# Minibinder design review: bacterial Ig-like domain-containing protein

The target is a bacterial Ig-like domain-containing protein from Bacillota.

Target sequence: MKKRGFVLLAILTLLLTGCGNDDTTVFDKVNTIDGVTLTLKEDTLKASKATFVLKNDSDRDVEFDPAEYHLETKKGDVWKENIGTRVSQWKRDETETLPAGESLETTVEWKGLCGTIGKGEHRIILIVDEQPIACEFEKD

Starting binder sequence: HESEAERERRMREARELLQELLEHAKKSSGDKAKLYLNNILILIQYMDEVTEEERQEVEEVKVKVAEAEANQ

The two are predicted to dock like this:
């Protein structure tokens, strides 16, 4: 009994030390609004920026903060947050409304906060009605 | 228009992020340390005030980055 308890504690300690890094995504789920999508304009992708289309195919207006984005990179099977994107929320613009049935193009320039991205799988997340709307993409 | 309670929450959250960025900058070198310093300098522009201790920590990171650049 006591020997088994000590082994379990050691295993848990190893798992917790692996999880002590703040760079793991905070988003359990993404794309949580039916009809609201974020897509990449493929020919705009650079290591430093890209242009996306936010489309509202829902039946109501949505609001978003155009200054806030989250850039994440996939490492193994885990999404890793670029901490620079947490600074984006402090540039506070007024929220914008995207009316039902409308789309808009938005260019995200992440170099200043996040640096450039390398080869791999990435995603940009925008916050729309306080919900994470994501676009995954690959950089060659 | 921001209420006093909203401002206090915003400032508490900003100070917490500042501490996290300072920790990362101190543990990093090269291009990563410069990137964290740039993040810090942007963040403090939006903070209503920065404490003397916070200013000193930012200055230490600035000196570290500047010395590393001079020494290649």
């Amino acid at each position: 009994m006591k020997k088994r308890g000590f082994v379990l504690l050691a295993i848990l300690t190893l798992l917790l030390t692996g999880c002590g890094n703040d760079d793991t995504t905070v988003f359990d789920k993404v794309n949580t609004i039916d009809g609201v999508t974020l897509t990449l304009k493929e020919d705009t992708l650079k290591a430093s920026k890209a242009t996306f289309v936010l489309k509202n195919d829902s039946d109501r207006d949505v609001e978003f903060d155009p200054a806030e984005y989250h850039l994440e990179t996939k490492k193994g099977d885990v999404w890793k947050e670029n901490i620079g994107t947490r600074v984006s929320q402090w540039k506070r613009d007024e929220t914008e409304t995207l009316p039902a049935g409308e789309s808009l193009e938005t260019t995200v320039e992440w170099k200043g906060l996040c640096g450039t991205i390398g080869k791999g799988e990435h995603r940009i997340i925008l916050i729309v009605d306080e919900q994470p709307i994501a676009c995954e993409f690959e950089k060659d | 228009h921001e209420s006093e309670a909203e401002r206090e929450r915003r400032m508490r959250e900003a100070r917490e992020l500042l501490q996290e960025l300072l920790e990362h900058a101190k543990k990093s070198s090269g291009d990563k340390a410069k990137l964290y310093l740039n993040n810090i300098l942007i963040l403090i522009q939006y903070m209503d005030e920065v404490t003397e201790e916070e200013r000193q920590e930012v200055e230490e990171v600035k000196v570290k980055v500047a010395e590393a650049e001079a020494n290649q």

Every structure and binding outcome here comes from computation, not experiment.

## Trial 1: Binder Glu13

After mutation of glutamate 13 to alanine, predicted affinity is about the same, and the starting design remains the baseline. Both side chains rest against target Trp90 from the binder's first helix, suggesting that this contact needs no carboxylate.

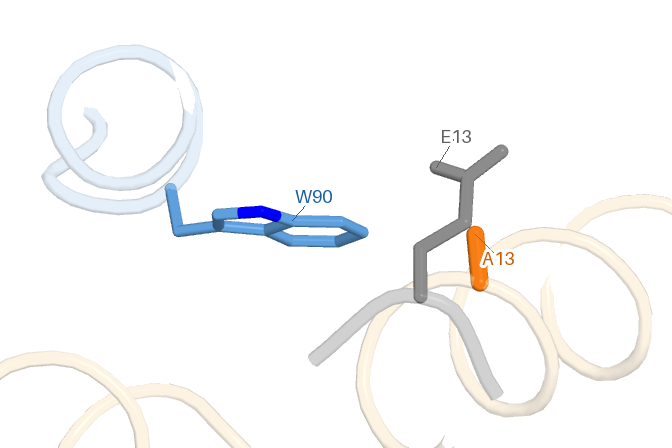
Glutamate 13 to alanine beside target Trp90, with the old side chain gray, the new one orange and target residues blue. Throughout, dashed lines are the polar contacts of just the one model drawn; the text follows the consensus of the predictions, so the two can differ.

## Trial 2: Binder Arg10 and Tyr36

Introduced together, arginine 10 to tyrosine and tyrosine 36 to glutamate impair predicted binding and are dropped. In the baseline, Arg10 lies against target Trp90, near the like charge of target Arg92, while Tyr36 in the second helix meets target Ile83. The variant cannot be placed reliably on the target, and neither mutation can be blamed individually.

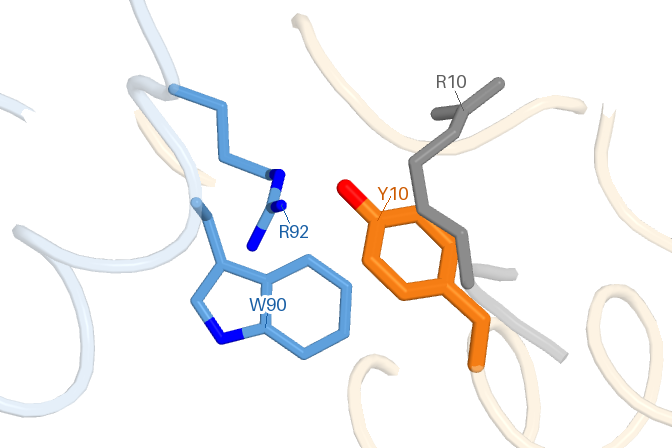
Arginine 10 to tyrosine, with target Trp90 and Arg92.

## Trial 3: Binder Ala14 and Leu17

With alanine 14 to isoleucine and leucine 17 to tryptophan in place, modelled binding is weaker, so the baseline stands. Ala14 touches target Trp90, and Leu17, one helical turn along, nestles among target Ile83, Arg86, Val87 and Trp90. Larger side chains may overcrowd this patch, but the variant's binding geometry is too uncertain to confirm that.

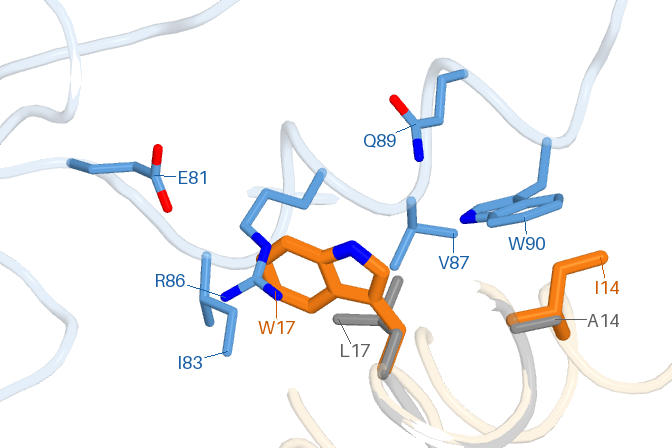
Alanine 14 to isoleucine and leucine 17 to tryptophan, overlaid on the earlier pose, with target Ile83, Arg86, Val87 and Trp90.

## Trial 4: Binder Glu20 and Glu67

With glutamate 20 to arginine and glutamate 67 to isoleucine, the binder is predicted to rank above the baseline, and both mutations are carried forward. Glu20 forms a salt bridge with target Arg86. Arg20 pairs with target Asp23 instead and keeps the contact with target Ile83, although Arg86 is now a nearby like charge.

Position 67, in the third helix, makes no persistent target contact in either form. The new salt bridge is a plausible cause, but the two mutations' effects cannot be separated.

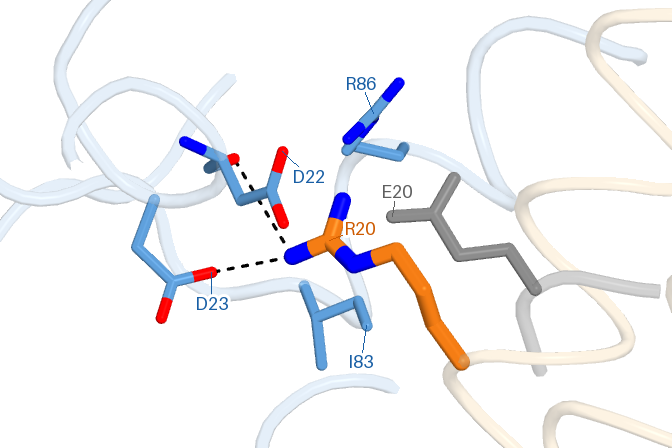
Glutamate 20 to arginine, with target Asp22, Asp23, Ile83 and Arg86.

## Trial 5: Binder Tyr36

All told, the tyrosine 36 to glutamate variant is predicted to bind more weakly and is set aside. Tyr36 only grazes target Ile83 in this baseline, while Glu36 brushes target Asn21. Binder Asn39 also loses its contact with target Val87. The aromatic ring may help seat the second helix in a way that a charged side chain does not.

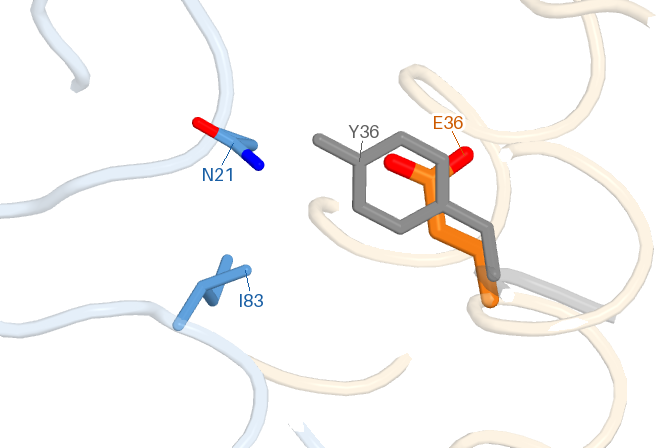
Tyrosine 36 to glutamate, with target Asn21 and Ile83.

## Trial 6: Binder Ile42

Isoleucine 42 to glutamate: computed binding improves, and the variant becomes the baseline. This second-helix position keeps its contact with target Val87 and adds a salt bridge to target Lys91. Glutamate seems to suit the site because its methylene groups can meet the valine while its carboxylate reaches the lysine.

Wider shifts may contribute. Binder Arg20 gains a salt bridge to target Glu81, and binder His24 gains a hydrogen bond to target Asp23 and contact with Ile83. Meanwhile, binder Leu35 and Asn39 part from target Gly115 and Val87, respectively, and binder Asn38 loses its hydrogen bond to the backbone of target Gly112.

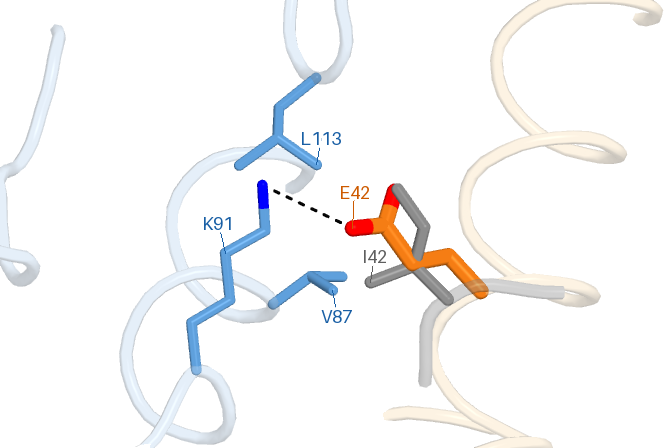
Isoleucine 42 to glutamate, with target Val87, Lys91 and Leu113.

## Trial 7: Binder Glu13 and Leu21

After mutation of glutamate 13 to phenylalanine and leucine 21 to methionine, predicted affinity is far lower, and neither is kept. Phe13 fails to hold the contact that Glu13 makes with target Trp90, whereas Met21 touches target Ile83 as the leucine does. Poorer packing around the tryptophan may matter, but the methionine could share the blame.

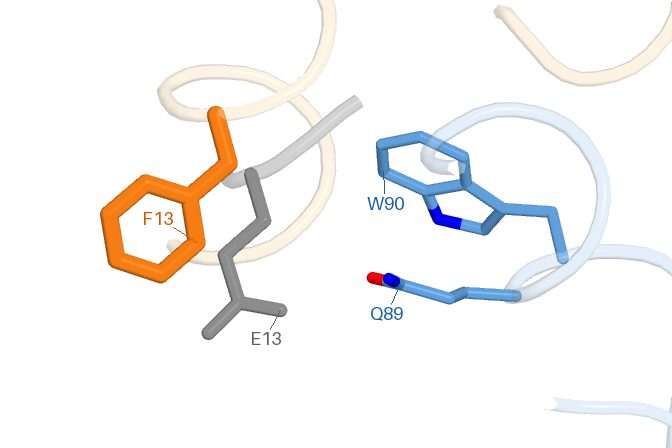
Glutamate 13 to phenylalanine, with target Gln89 and Trp90.

## Trial 8: Binder Gln19 and Arg20

When introduced into this binder, glutamine 19 to histidine and arginine 20 to glutamate severely impair predicted binding and are discarded. Neither residue at position 19 engages the target consistently. Glu20 recovers the salt bridge to target Arg86, but gives up those to target Asp23 and Glu81 and puts a negative charge near Asp23.

The second-helix contacts lost in trial 6 return, while binder Leu17 leaves target Trp90 and binder His24 leaves target Asp23 and Ile83. Charge reversal is the likelier cause, though it is not isolated.

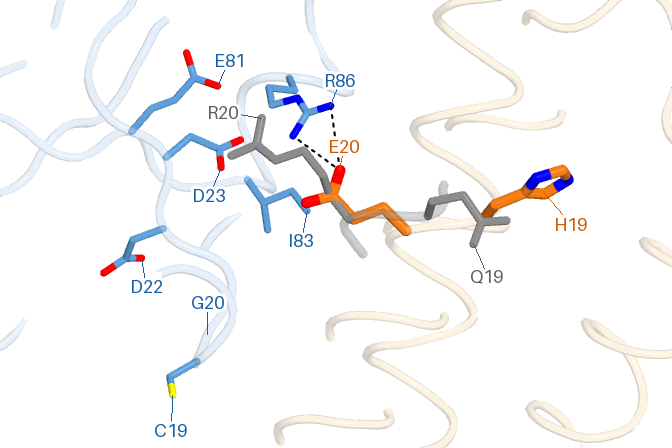
Glutamine 19 to histidine and arginine 20 to glutamate, with target Asp23, Glu81, Ile83 and Arg86.

## Trial 9: Binder Glu16

With glutamate 16 to valine in place, modelled binding is stronger, and the mutation joins the baseline. The glutamate, in the first helix, only skims the target's Leu16, and the valine has no lasting target contact. The contacts do not explain the gain.

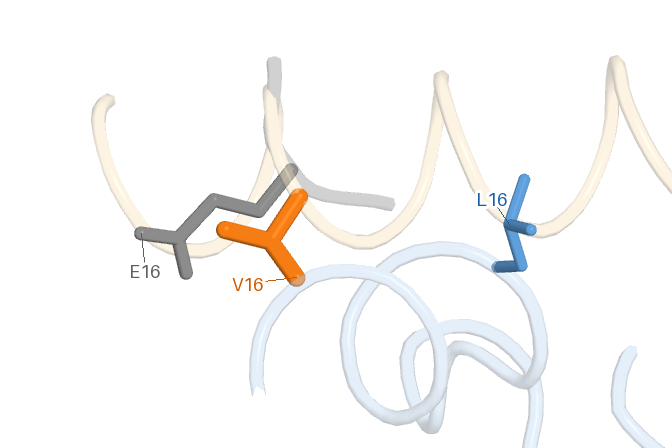
Glutamate 16 to valine, with the target's Leu16.

## Trial 10: Binder Glu13 and Arg20

With glutamate 13 to alanine and arginine 20 to glutamine, the binder is expected to rank alongside the baseline, which stays unchanged. Ala13 still meets target Trp90 and also reaches target Leu12 and Leu15. Gln20 remains against target Ile83 and trades the salt bridges for a hydrogen bond to target Arg86, while binder His24 loses its hydrogen bond to target Asp23. The new contacts and relief from charge repulsion may offset the losses.

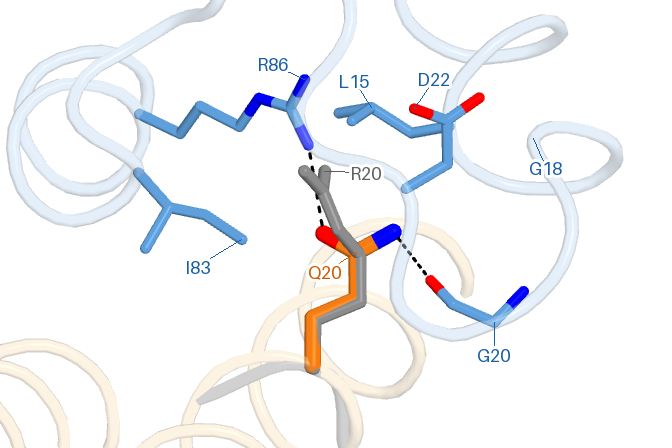
Arginine 20 to glutamine, with the old binder overlaid on the new pose near target Asp22, Ile83 and Arg86.

## Trial 11: Binder Glu6 and Glu13

Overall, the variant combining glutamate 6 to glutamine and glutamate 13 to alanine is predicted to bind much more weakly and is rejected. Position 6, early in the first helix, has no stable target partner before or after, and position 13 stays against target Trp90. Both mutations remove negative charge, but the contacts offer no explanation.

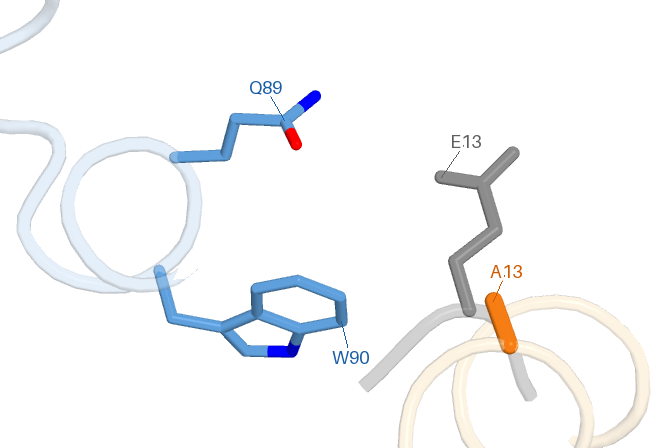
Glutamate 13 to alanine, with target Gln89 and Trp90.

## Trial 12: Binder Glu42

Glutamate 42 to threonine: computed binding deteriorates, so Glu42 stays. Threonine preserves the contact with target Val87 but cannot form the salt bridge to target Lys91. Both isoleucine and threonine touch the valine and fare worse than glutamate, which suggests that the charge pair supplies the advantage.

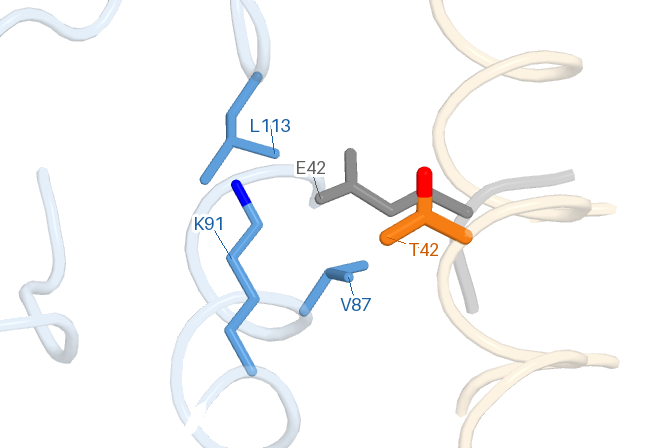
Glutamate 42 to threonine, with target Val87, Lys91 and Leu113.

## Trial 13: Binder Lys32

After mutation of lysine 32 to proline, predicted affinity is much lower, and the lysine is retained. Neither residue holds a contact with the target. Proline restricts the backbone and lacks an amide hydrogen, so it may disturb the second helix just ahead of binder Leu35 and Tyr36.

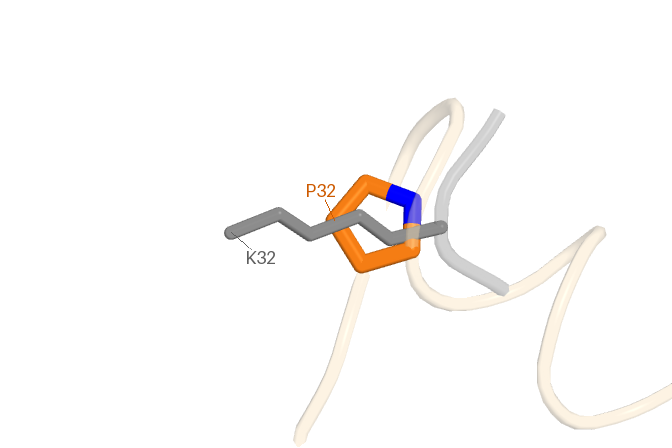
Lysine 32 to proline, with no target residue near enough to draw.

## Trial 14: Binder His24

Introduced into the baseline, histidine 24 to lysine impairs predicted binding and is not adopted. From the first helix, His24 hydrogen-bonds to target Asn21 and Asp23 and lies against Ile83. Lys24 keeps the Ile83 contact but replaces those hydrogen bonds with a salt bridge to Asp23, and binder Leu17 loses touch with target Val87. The compact imidazole ring may fit these neighbors better than a flexible charged chain.

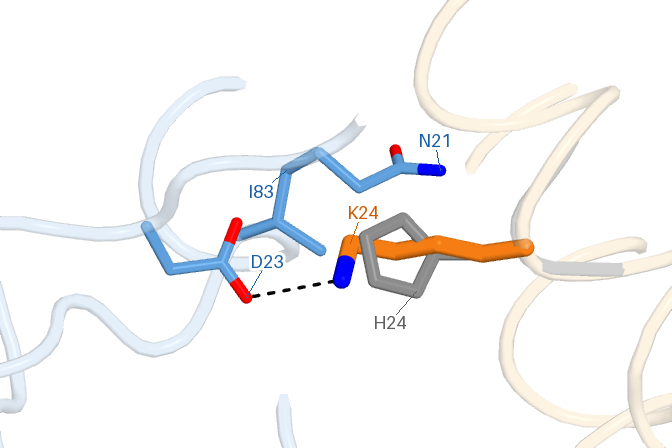
Histidine 24 to lysine, with the old binder overlaid on the new pose near target Asn21, Asp23 and Ile83.

## Trial 15: Binder Glu6

With glutamate 6 to glutamine alone in place, modelled binding is far weaker, and the baseline holds. Neither side chain contacts the target steadily, so the cause is unclear. An acidic residue near a helix's amino terminus can stabilize it, which makes an effect on the binder's own structure one possibility.

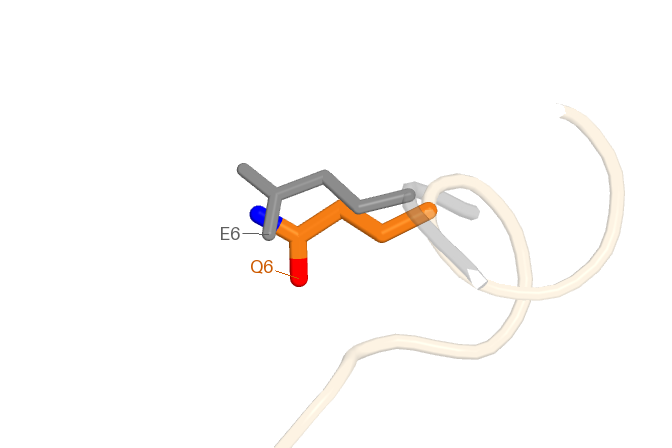
Glutamate 6 to glutamine, with the old binder overlaid on the new pose and no target residue near enough to draw.

## Trial 16: Binder Glu13

With glutamate 13 to alanine alone, the binder is predicted to rank far below the baseline, so Glu13 stays. Both residues touch target Trp90, leaving the loss unexplained. The same mutation is neutral in the starting design and when paired with Gln20 in trial 10. Its cost appears to depend on the surrounding sequence, with Gln20 apparently compensating for it.

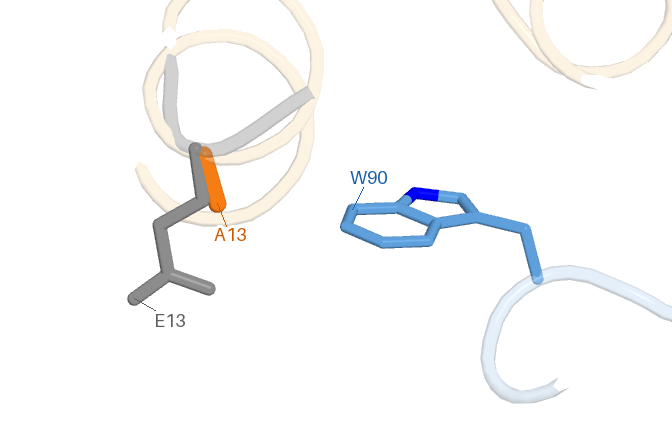
Glutamate 13 to alanine, with the old binder overlaid on the new pose beside target Trp90.

## Trial 17: Binder Leu17 and Glu42

All told, the variant with leucine 17 to lysine and glutamate 42 to methionine is predicted to bind far more weakly and is dropped. It has no dependable modelled position on the target. Lysine would bring charge among target Ile83, Val87 and Trp90, and methionine would forfeit the salt bridge to target Lys91. Either or both could be responsible.

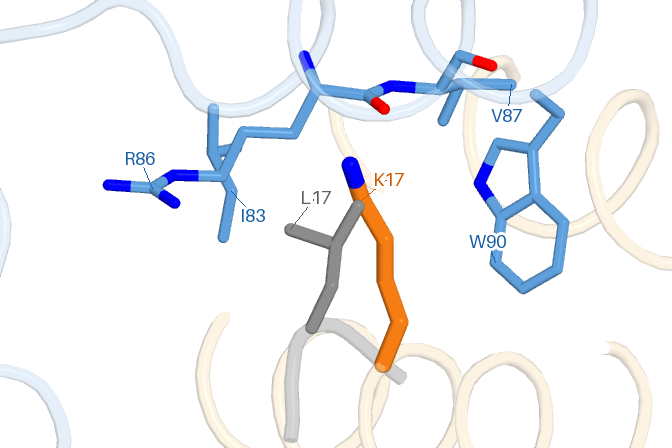
Leucine 17 to lysine, with target Ile83, Arg86, Val87 and Trp90.

## The final design

The best design is the baseline set in trial 9. It combines glutamate 16 to valine, glutamate 20 to arginine, isoleucine 42 to glutamate and glutamate 67 to isoleucine. Its predicted binding is far better than the starting design's, and its interface is modelled with confidence.

Final binder sequence: HESEAERERRMREARVLLQRLLEHAKKSSGDKAKLYLNNILELIQYMDEVTEEERQEVEEVKVKVAIAEANQ

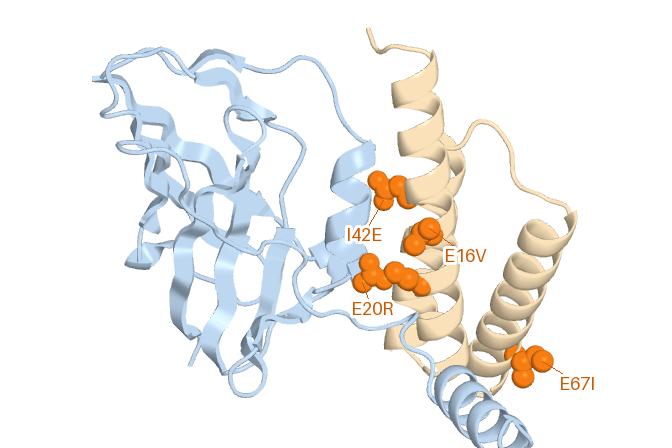
The final complex, with the target pale blue, the binder pale orange and side chains that differ from the start as orange spheres.

## What this target wants from a binder

The predictions favor a largely nonpolar face over target Ile83, Val87 and Trp90, centered on binder Leu17 with a small Ala14 beside it. Binder Leu21 and Tyr36 meet target Ile83, while binder Glu13, Leu43 and Tyr46 adjoin target Trp90. Binder Leu35 covers target Leu113 and Cys114, and binder Asn39 hydrogen-bonds to the Leu113 backbone. Binder positions 35, 39, 43 and 46 are untested, so their support is structural only.

Around that face, the predictions favor matched polar partners: glutamate at 42 for target Lys91, and histidine at 24 for target Asn21 and Asp23. Arginine at 20 pairs with target Asp23 and Glu81, although it is never tested alone and glutamine serves comparably alongside Ala13. Valine at 16 and glutamate at 6 are also preferred, despite lacking steady target contacts.

The predictions argue against glutamate at 36, proline at 32 and alanine alone at 13 in the final sequence. On the less certain evidence of paired mutations, they also disfavor extra bulk at 14 and 17, lysine at 17, glutamate at 20, and phenylalanine at 13 with methionine at 21.